Designing a small helical binder for RecU

A phenylalanine near the start of the target chain is the landmark of this site, with side chains from several binder helices gathered around its ring. The target is the Holliday junction resolvase RecU from Mycoplasmatota, and the binder is a 66-residue miniprotein.

Target sequence: MNYPNKKKSFQKEVNKANLGMTLESDIDATNRYYLDSGIAVIHKKPTPIQVVNVSYPARNKAKITEAYYKTPSTTDYNGVFKGKYIDFDAKETNSTTSFPLKNIHPHQISHLTSVEKQNGIAFFIIHFKPYNEYYILPIHLLMPLWENQYKEKGRKSIPYAYFKDNLHQIHFSYQPRLDYLKVIQTVFNF

Starting binder: SKLRSLLIAAKPYLSKEMQKVVEIFIKRLDANPTENVEINVYRFLYQHYKTNPELAKALDKALEEQ

Backbone model:
């Protein structure tokens, strides 16, 4: 008992199985699997910042001393899968009844529409946290719903029933954790 | 199975509402233990493991006995 011993614990079980609890961690684990297995190259884009000041506390070391977050101009993820350009963002909600359209930034809509016009694969992954369910929402199916919100008395959310009845769900597996590429092959027929 | 035993061990430390969820997970595991079901069970247990010390002790004890 003089040294800490590795003991079985549920925390270790969760860590060993890479069962991180966030949407970002599920996508990151999936993307790492795709890369390591030679299936696809998909990465999260760097956080956009505007650098204001830099200092040089050592010869070849720069330190950002002041920066501002920039408004994101595009989506969080892009890459290549089977010769197709893939571009998407991931969104989640705590609602049991609907997905609020305000969770999507208008510039993401503009970006994904432009990607689709270039024959790219453009979509959202929508996570309903209360159900722990994930759906693929292609940009071309989103656009009528998005435009409807600007009409008088237009609905500003997408009902949960719409997702369940019309969209494809991504199910968990151990590897890859959230196999969204398998689903988009079906959804986009390639 | 391991996850079934863990659910049983956790159940006494949960609210009546959450005990009903445990029963649903056990039925799903018994009927068709897909990887999707197993991961959802792990995440359910971990959500309570993080916030309920007595449940956490029970899960760790049950895991050591396997």
């Amino acid at each position: 008992m003089n040294y800490p011993n590795k003991k079985k614990s549920f925390q270790k079980e969760v860590n060993k199985a890479n069962l991180g609890m966030t949407l970002e961690s599920d996508i990151d684990a999936t993307n790492r699997y795709y890369l390591d297995s030679g299936i696809a190259v998909i990465h999260k884009k760097p956080t956009p910042i505007q650098v204001v000041n830099v200092s040089y506390p050592a010869r070849n070391k720069a330190k950002i001393t002041e920066a501002y977050y920039k408004t994101p101009s595009t989506t969080d993820y892009n890459g290549v899968f089977k010769g197709k350009y893939i571009d998407f963002d991931a969104k989640e909600t705590n609602s049991t009844t609907s997905f609020p359209l305000k969770n999507i930034h208008p510039h993401q809509i503009s970006h994904l529409t432009s990607v689709e016009k270039q024959n790219g694969i453009a979509f959202f992954i929508i996570h309903f946290k209360p159900y722990n369910e994930y759906y693929i929402l292609p940009i071309h199916l989103l656009m009528p719903l998005w435009e409807n919100q600007y009409k008088e008395k237009g609905r500003k959310s997408i009902p949960y029933a719409y997702f369940k009845d019309n969209l494809h769900q991504i199910h968990f597996s151990y590897q890859p954790r959230l196999d969204y590429l398998k689903v988009i092959q079906t959804v986009f027929n390639f | 199975s391991k996850l079934r035993s863990l659910l049983i061990a956790a159940k006494p430390y949960l609210s009546k509402e959450m005990q009903k969820v445990v029963e649903i997970f056990i039925k799903r595991l018994d009927a068709n233990p897909t990887e999707n079901v197993e991961i959802n069970v792990y995440r359910f247990l971990y959500q309570h493991y993080k916030t309920n010390p007595e449940l956490a002790k029970a899960l760790d004890k049950a895991l050591e006995e396997q």

All structures and binding effects here are computed rather than measured, with each outcome reflecting how a predicted interface is judged.

That phenylalanine is target F10, surrounded at the outset by binder L6, Y42, L45, Y46, Y49 and L59. The binder's third helix supplies most of the interface, reaching from there to target L19, F172 and Y174. Each mutant is made from the best design so far, and its mutations are carried forward only if it improves on that design.

1. I to F at position 39. Next to the starting design, this mutant is predicted to bind worse. Both side chains, on helix 3, rest against target L19, F172, S173, Y174 and R177. Binder E35 and N36 lose contacts with target Y174 and H171, while helix 2 gains some with target P130 and Y131, suggesting that the bulkier ring shifts the binder.

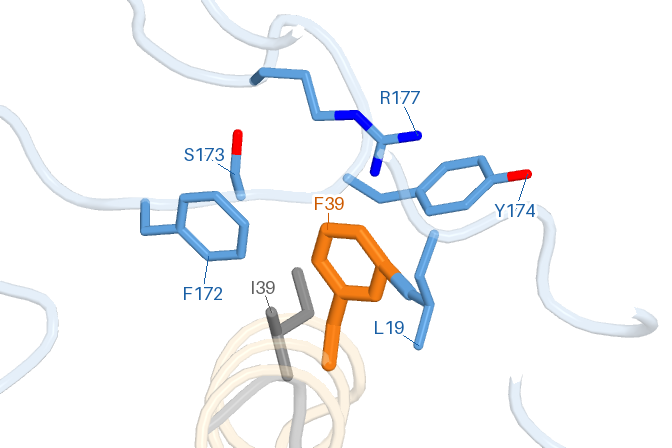
I to F at position 39, with the old side chain gray, the new one orange, and target L19, F172, S173, Y174 and R177 blue. Here and below, any dashes link polar atoms that lie close in one sampled model; some don't hold up in repeat predictions, and the text doesn't count them.

2. N to D at position 36, with I to F at position 39. When introduced together, these greatly impair predicted binding. Binder N36 originally touches target H171 and hydrogen bonds to the backbone of target F172; the mutant cannot be placed reliably. Since it fares worse than F39 alone, the aspartate seems to add a penalty in this setting.

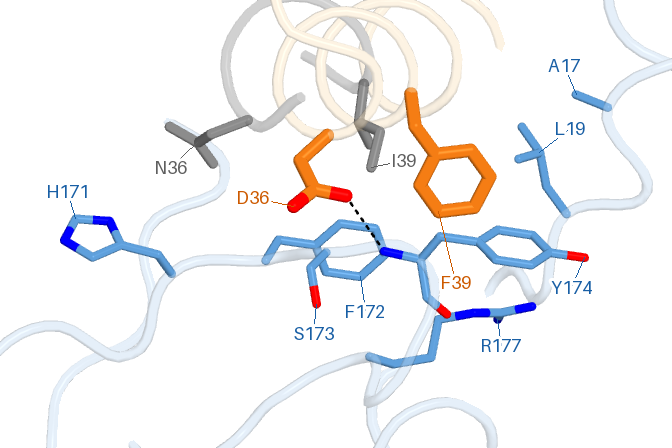
N to D at position 36 and I to F at position 39, with target L19, H171, F172 and Y174.

3. Under Y to N at position 46, predicted affinity goes down. The tyrosine, on helix 3, lies against target F10, Q11 and V14 and hydrogen bonds to Q11. Asparagine still meets F10 and V14 but no longer reaches Q11, and probably covers this largely nonpolar patch less fully.

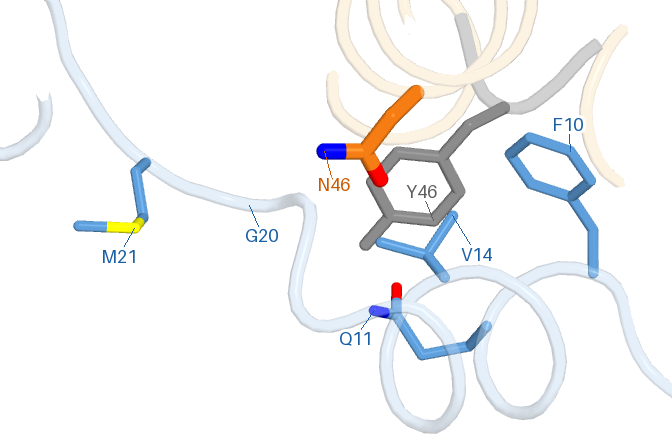
Y to N at position 46, with target F10, Q11 and V14.

4. E to M at position 35. Assessed for binding, this mutant is predicted to hold the target far less strongly than the starting design. The glutamate, early in helix 3, leans on target Y174 and hydrogen bonds to its backbone. Methionine is poorly suited to such a bond, but no dependable complex emerges to confirm that explanation.

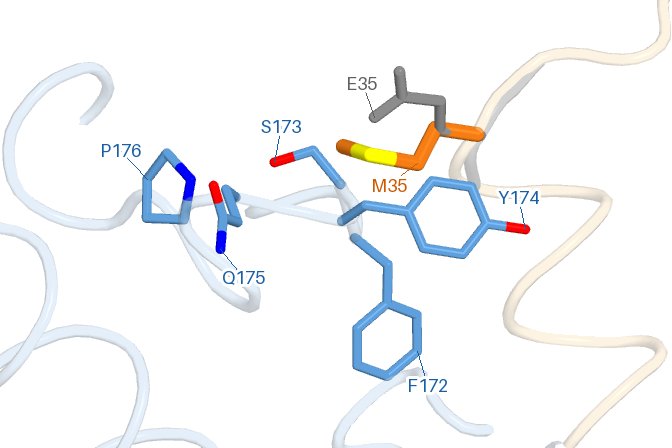
E to M at position 35, overlaid on the earlier design's pose, with target S173, Y174 and Q175.

5. I to F at position 39, with Q to N at position 47. Within the binder, this pair increases predicted affinity, and both mutations are carried forward. F39 keeps the isoleucine's partners. Further along helix 3, Q47 has no lasting contact, whereas N47 sits against target K129 and hydrogen bonds to its backbone and to target N132. Because F39 alone is unfavorable, the gain points to N47, whose shorter amide apparently fits these polar groups.

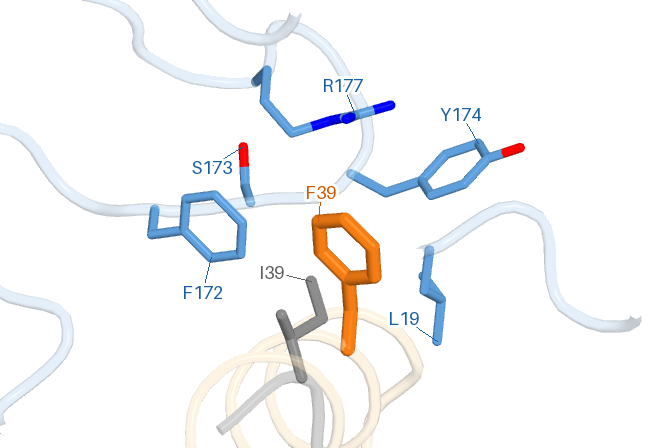
I to F at position 39, with target L19, F172, S173, Y174 and R177.

6. F to V at position 39, with D to A at position 60. The computed call is much weaker binding than for the best design so far. Valine retains target L19, F172 and Y174 but loses S173 and R177. On helix 4, alanine gives up the aspartate's contact with target S9 and its hydrogen bond to the backbone of target F10. Either loss could be responsible, or both.

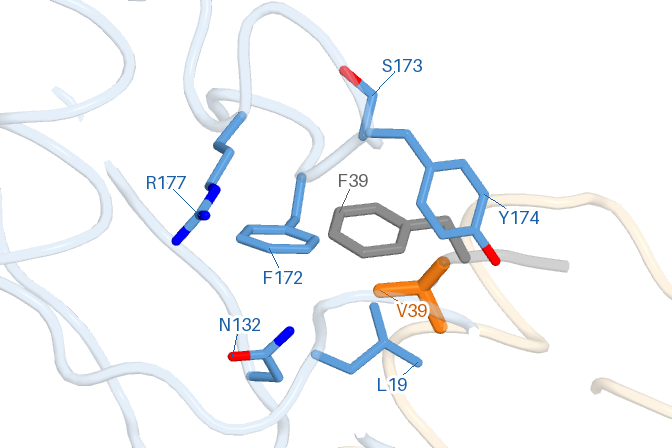
F to V at position 39, with target L19, F172, S173, Y174 and R177.

7. M to I at position 18. Next to the best design so far, this mutant is predicted to bind better, and I18 is kept. The methionine, on helix 2, touches target P130 and Y131; isoleucine holds both and adds target T96. A stiffer, branched side chain plausibly sits more snugly here, even though binder E17 loses touch with target Y131.

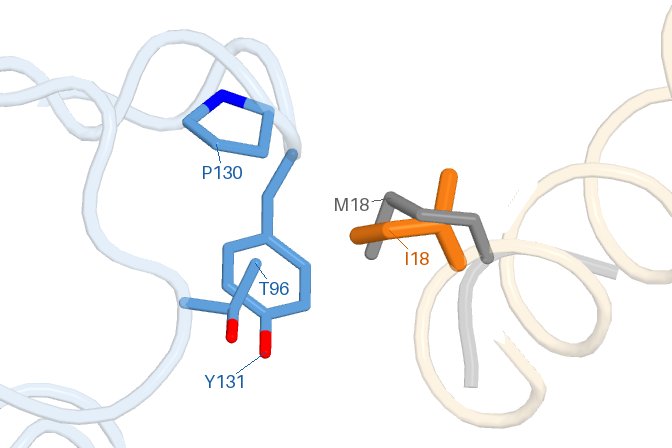
M to I at position 18, with target T96, P130 and Y131.

8. F to I at position 39, with R to F at position 43. Introduced into this binder, the pair severely impairs modelled binding, leaving no trustworthy arrangement of the two proteins. Binder R43 forms a salt bridge with target D26 and a hydrogen bond to the backbone of target L19, neither of which a phenyl ring can supply. That is a likely cause, although the return to isoleucine, beside target F172 and Y174, may contribute.

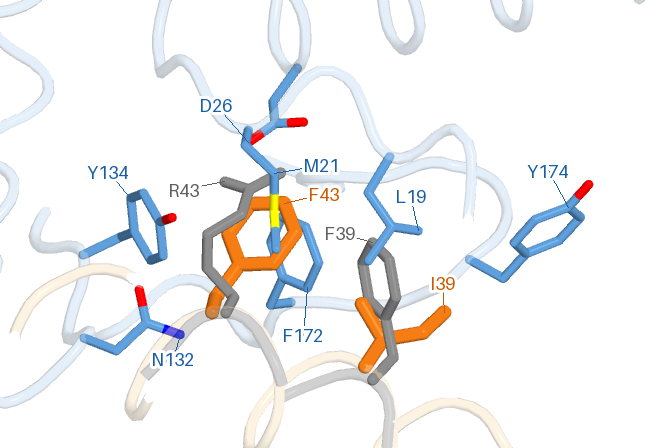
F to I at position 39 and R to F at position 43, with target L19, M21, D26 and F172.

9. Under F to R at position 25, predicted affinity goes up, and R25 is carried forward. The phenylalanine, on helix 2, makes no consistent contact, while arginine hydrogen bonds to the backbone of target Y131, as suits a long hydrogen bond donor. Binder N40 also switches its hydrogen bond from target N132 to the backbone of target F172, so part of the gain may be indirect.

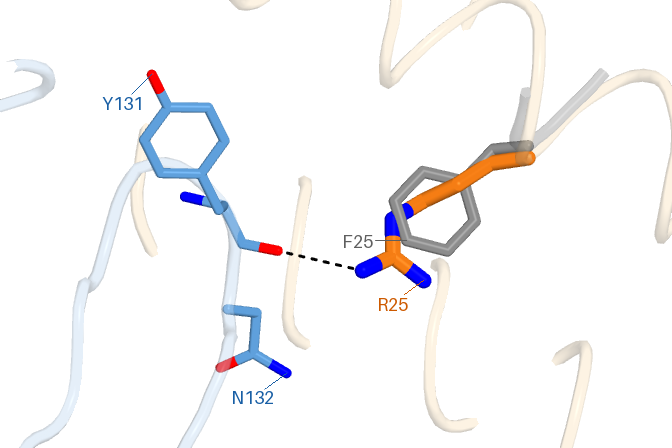
F to R at position 25, with target Y131 and N132.

10. K to M at position 2. In terms of binding, this mutant is expected to be about as strong as the best design so far, so K2 stays. The lysine, on helix 1, forms a salt bridge with target E13, and methionine puts no stable contact in its place. The bridge appears to be worth little, as is common when water competes for the charges.

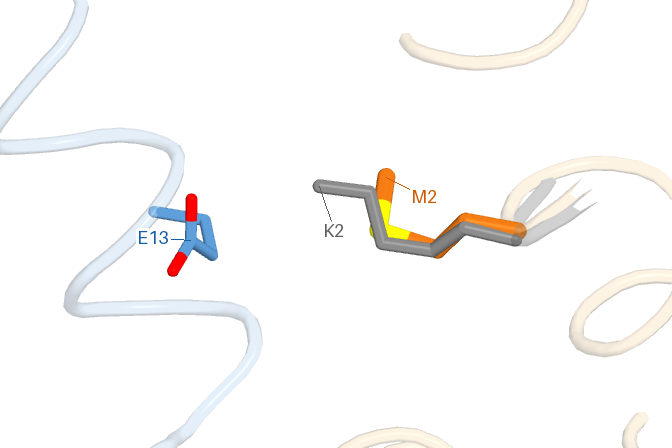
K to M at position 2, with target E13.

11. N to D at position 36, with A to V at position 62. Within the binder, these mutations hardly alter predicted affinity, and neither is kept. By now binder N36 hydrogen bonds to the backbone of target Y174 instead of F172. Aspartate preserves that bond and also touches target S173, so the changed surroundings may explain the contrast with mutant 2. Neither residue at binder position 62 engages the target.

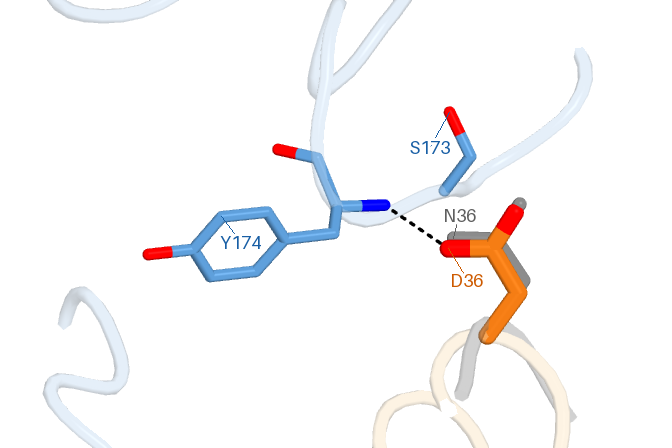
N to D at position 36, with target S173 and Y174.

12. K to M at position 2, with A to E at position 31. The computed call is essentially unchanged binding, and the pair is set aside. Here methionine rests against target E13, though it cannot form the salt bridge. Position 31, on helix 2, has no regular partner as alanine or glutamate, which may be why the added charge is tolerated.

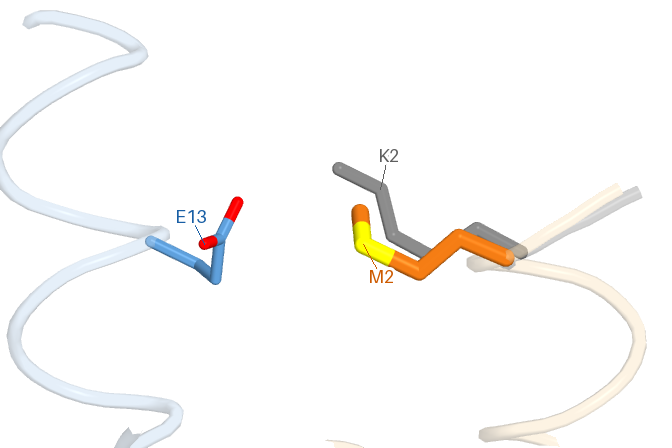
K to M at position 2, beside target E13.

13. R to S at position 43. Next to the best design so far, this mutant is predicted to bind worse. The arginine now lies along target M21 and F172, bonds to the backbone of G20 and pairs with D26. Serine keeps F172 and finds a hydrogen bond to target N132, but loses the rest. Arginine's reach and charge seem to outweigh any repulsion from nearby target R177.

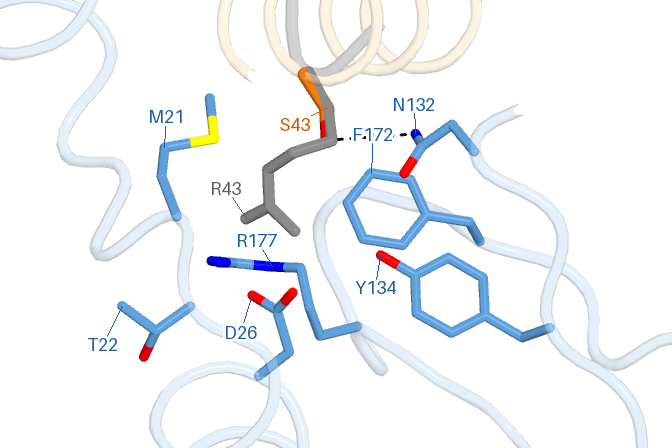
R to S at position 43, with target M21, D26, N132, F172 and R177.

14. R to L at position 25. When introduced into this binder, leucine sharply impairs predicted binding, and the binder's placement becomes uncertain. Its side chain cannot replace the arginine's hydrogen bond to the backbone of target Y131. Yet the earlier phenylalanine also lacks that bond and still gives a defined complex, so the contacts do not explain the size of the loss.

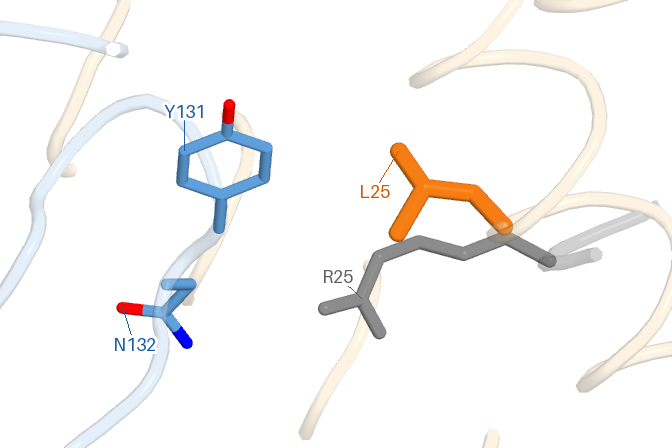
R to L at position 25, overlaid on the earlier design's pose, with target Y131 and N132.

15. Under A to V at position 62, predicted affinity holds about steady, and the alanine remains. Neither side chain on this part of helix 4 makes a lasting contact with the target, so the extra bulk presumably has nothing to fill or disturb. This agrees with mutant 11.

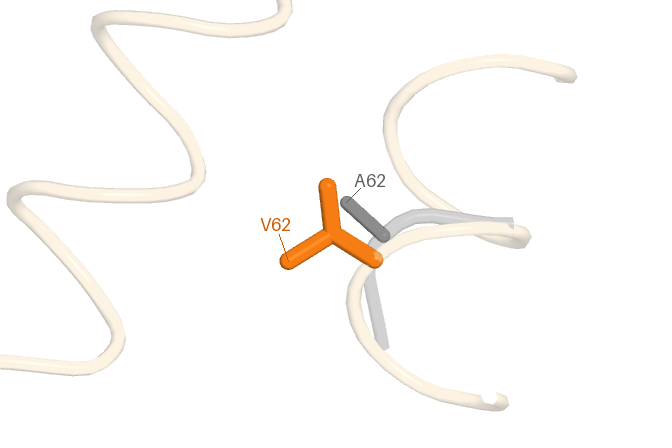
A to V at position 62, with no target residue near enough to draw.

16. I to E at position 8, with N to D at position 36. Assessed for binding, this mutant is predicted to roughly match the best design so far, and is not adopted. Position 8, on helix 1, stays out of the interface either way. Binder D36 again keeps the bond to the backbone of target Y174 and meets target S173, without evident benefit.

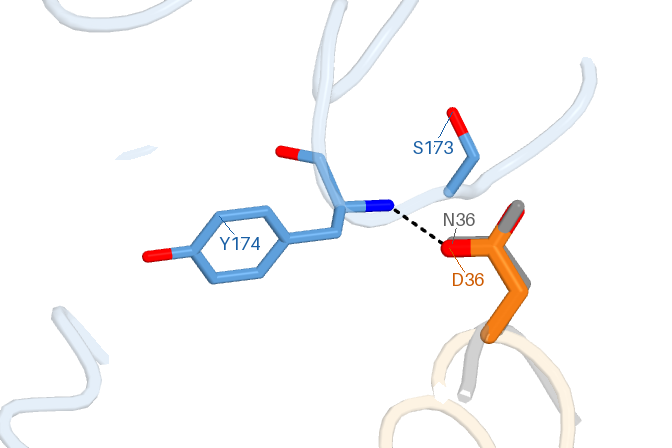
N to D at position 36, beside target S173 and Y174.

17. F to Y at position 44. Within the binder, this mutation greatly decreases predicted affinity. The phenylalanine, on helix 3, only grazes target P130 and Y131, while tyrosine settles against Y131. These contacts do not account for the drop. One possibility is that the added hydroxyl is shielded from water without finding a hydrogen bond partner.

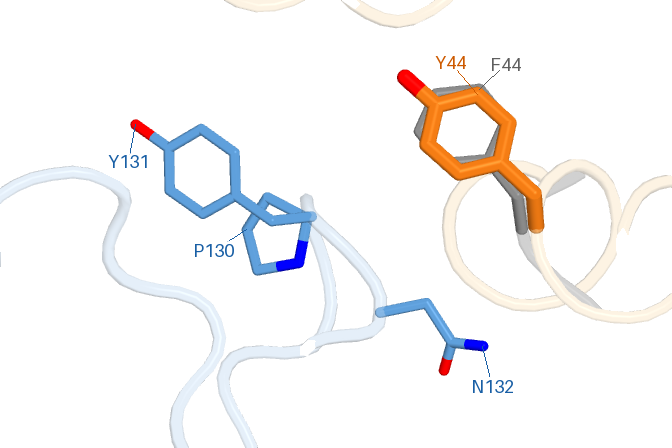
F to Y at position 44, with target P130, Y131 and N132.

18. N to H at position 47. The computed call is greatly weakened binding relative to the best design so far. Histidine touches target K129 and P130, but the asparagine's hydrogen bonds to the K129 backbone and to target N132 disappear. As glutamine also fails to make them, the position appears to need a particular length and geometry as well as polarity.

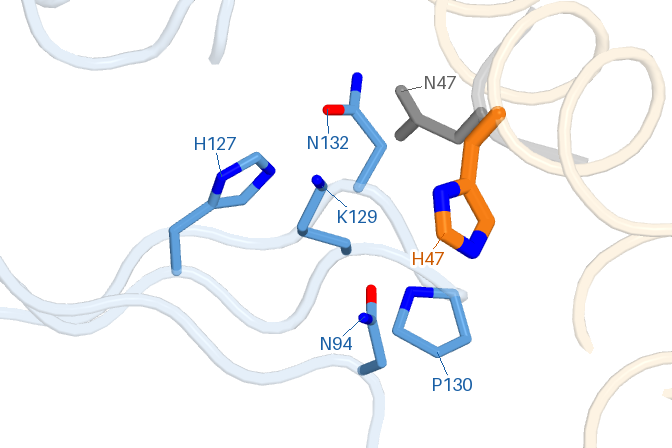
N to H at position 47, with target K129, P130 and N132.

The best design overall is mutant 9, which is predicted to bind far better than the start and has a confidently modelled interface. It carries M to I at position 18, F to R at position 25, I to F at position 39 and Q to N at position 47.

Final binder: SKLRSLLIAAKPYLSKEIQKVVEIRIKRLDANPTENVEFNVYRFLYNHYKTNPELAKALDKALEEQ

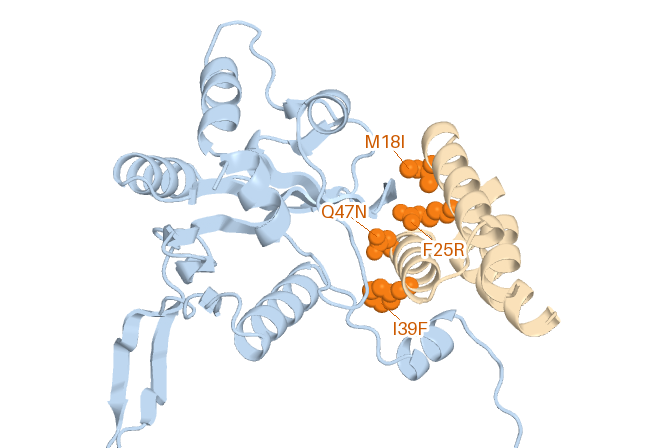
The whole final complex, with the target pale blue, the binder pale orange and side chains that differ from the start as orange spheres.

The predictions favor a binder that combines nonpolar packing with well-placed polar groups. Leucines and tyrosines enclose target F10, and binder position 46 does better with tyrosine than with a small amide. Position 39 presents a large hydrophobic side chain to target L19, F172 and Y174, although phenylalanine is never shown to beat isoleucine on its own. At position 18, branched isoleucine is favored against target T96, P130 and Y131.

Among the binder's polar positions, the predictions favor asparagine at 47 for target K129 and N132, arginine at 43 for target D26, and arginine at 25 for the backbone of target Y131. They disfavor histidine at 47, serine at 43, leucine at 25, methionine at 35, tyrosine at 44, and shrinking 39 and 60 together. Aspartate at 36 is tolerated only in the later setting, and the mutations tried at 2, 8, 31 and 62 make little difference to predicted binding.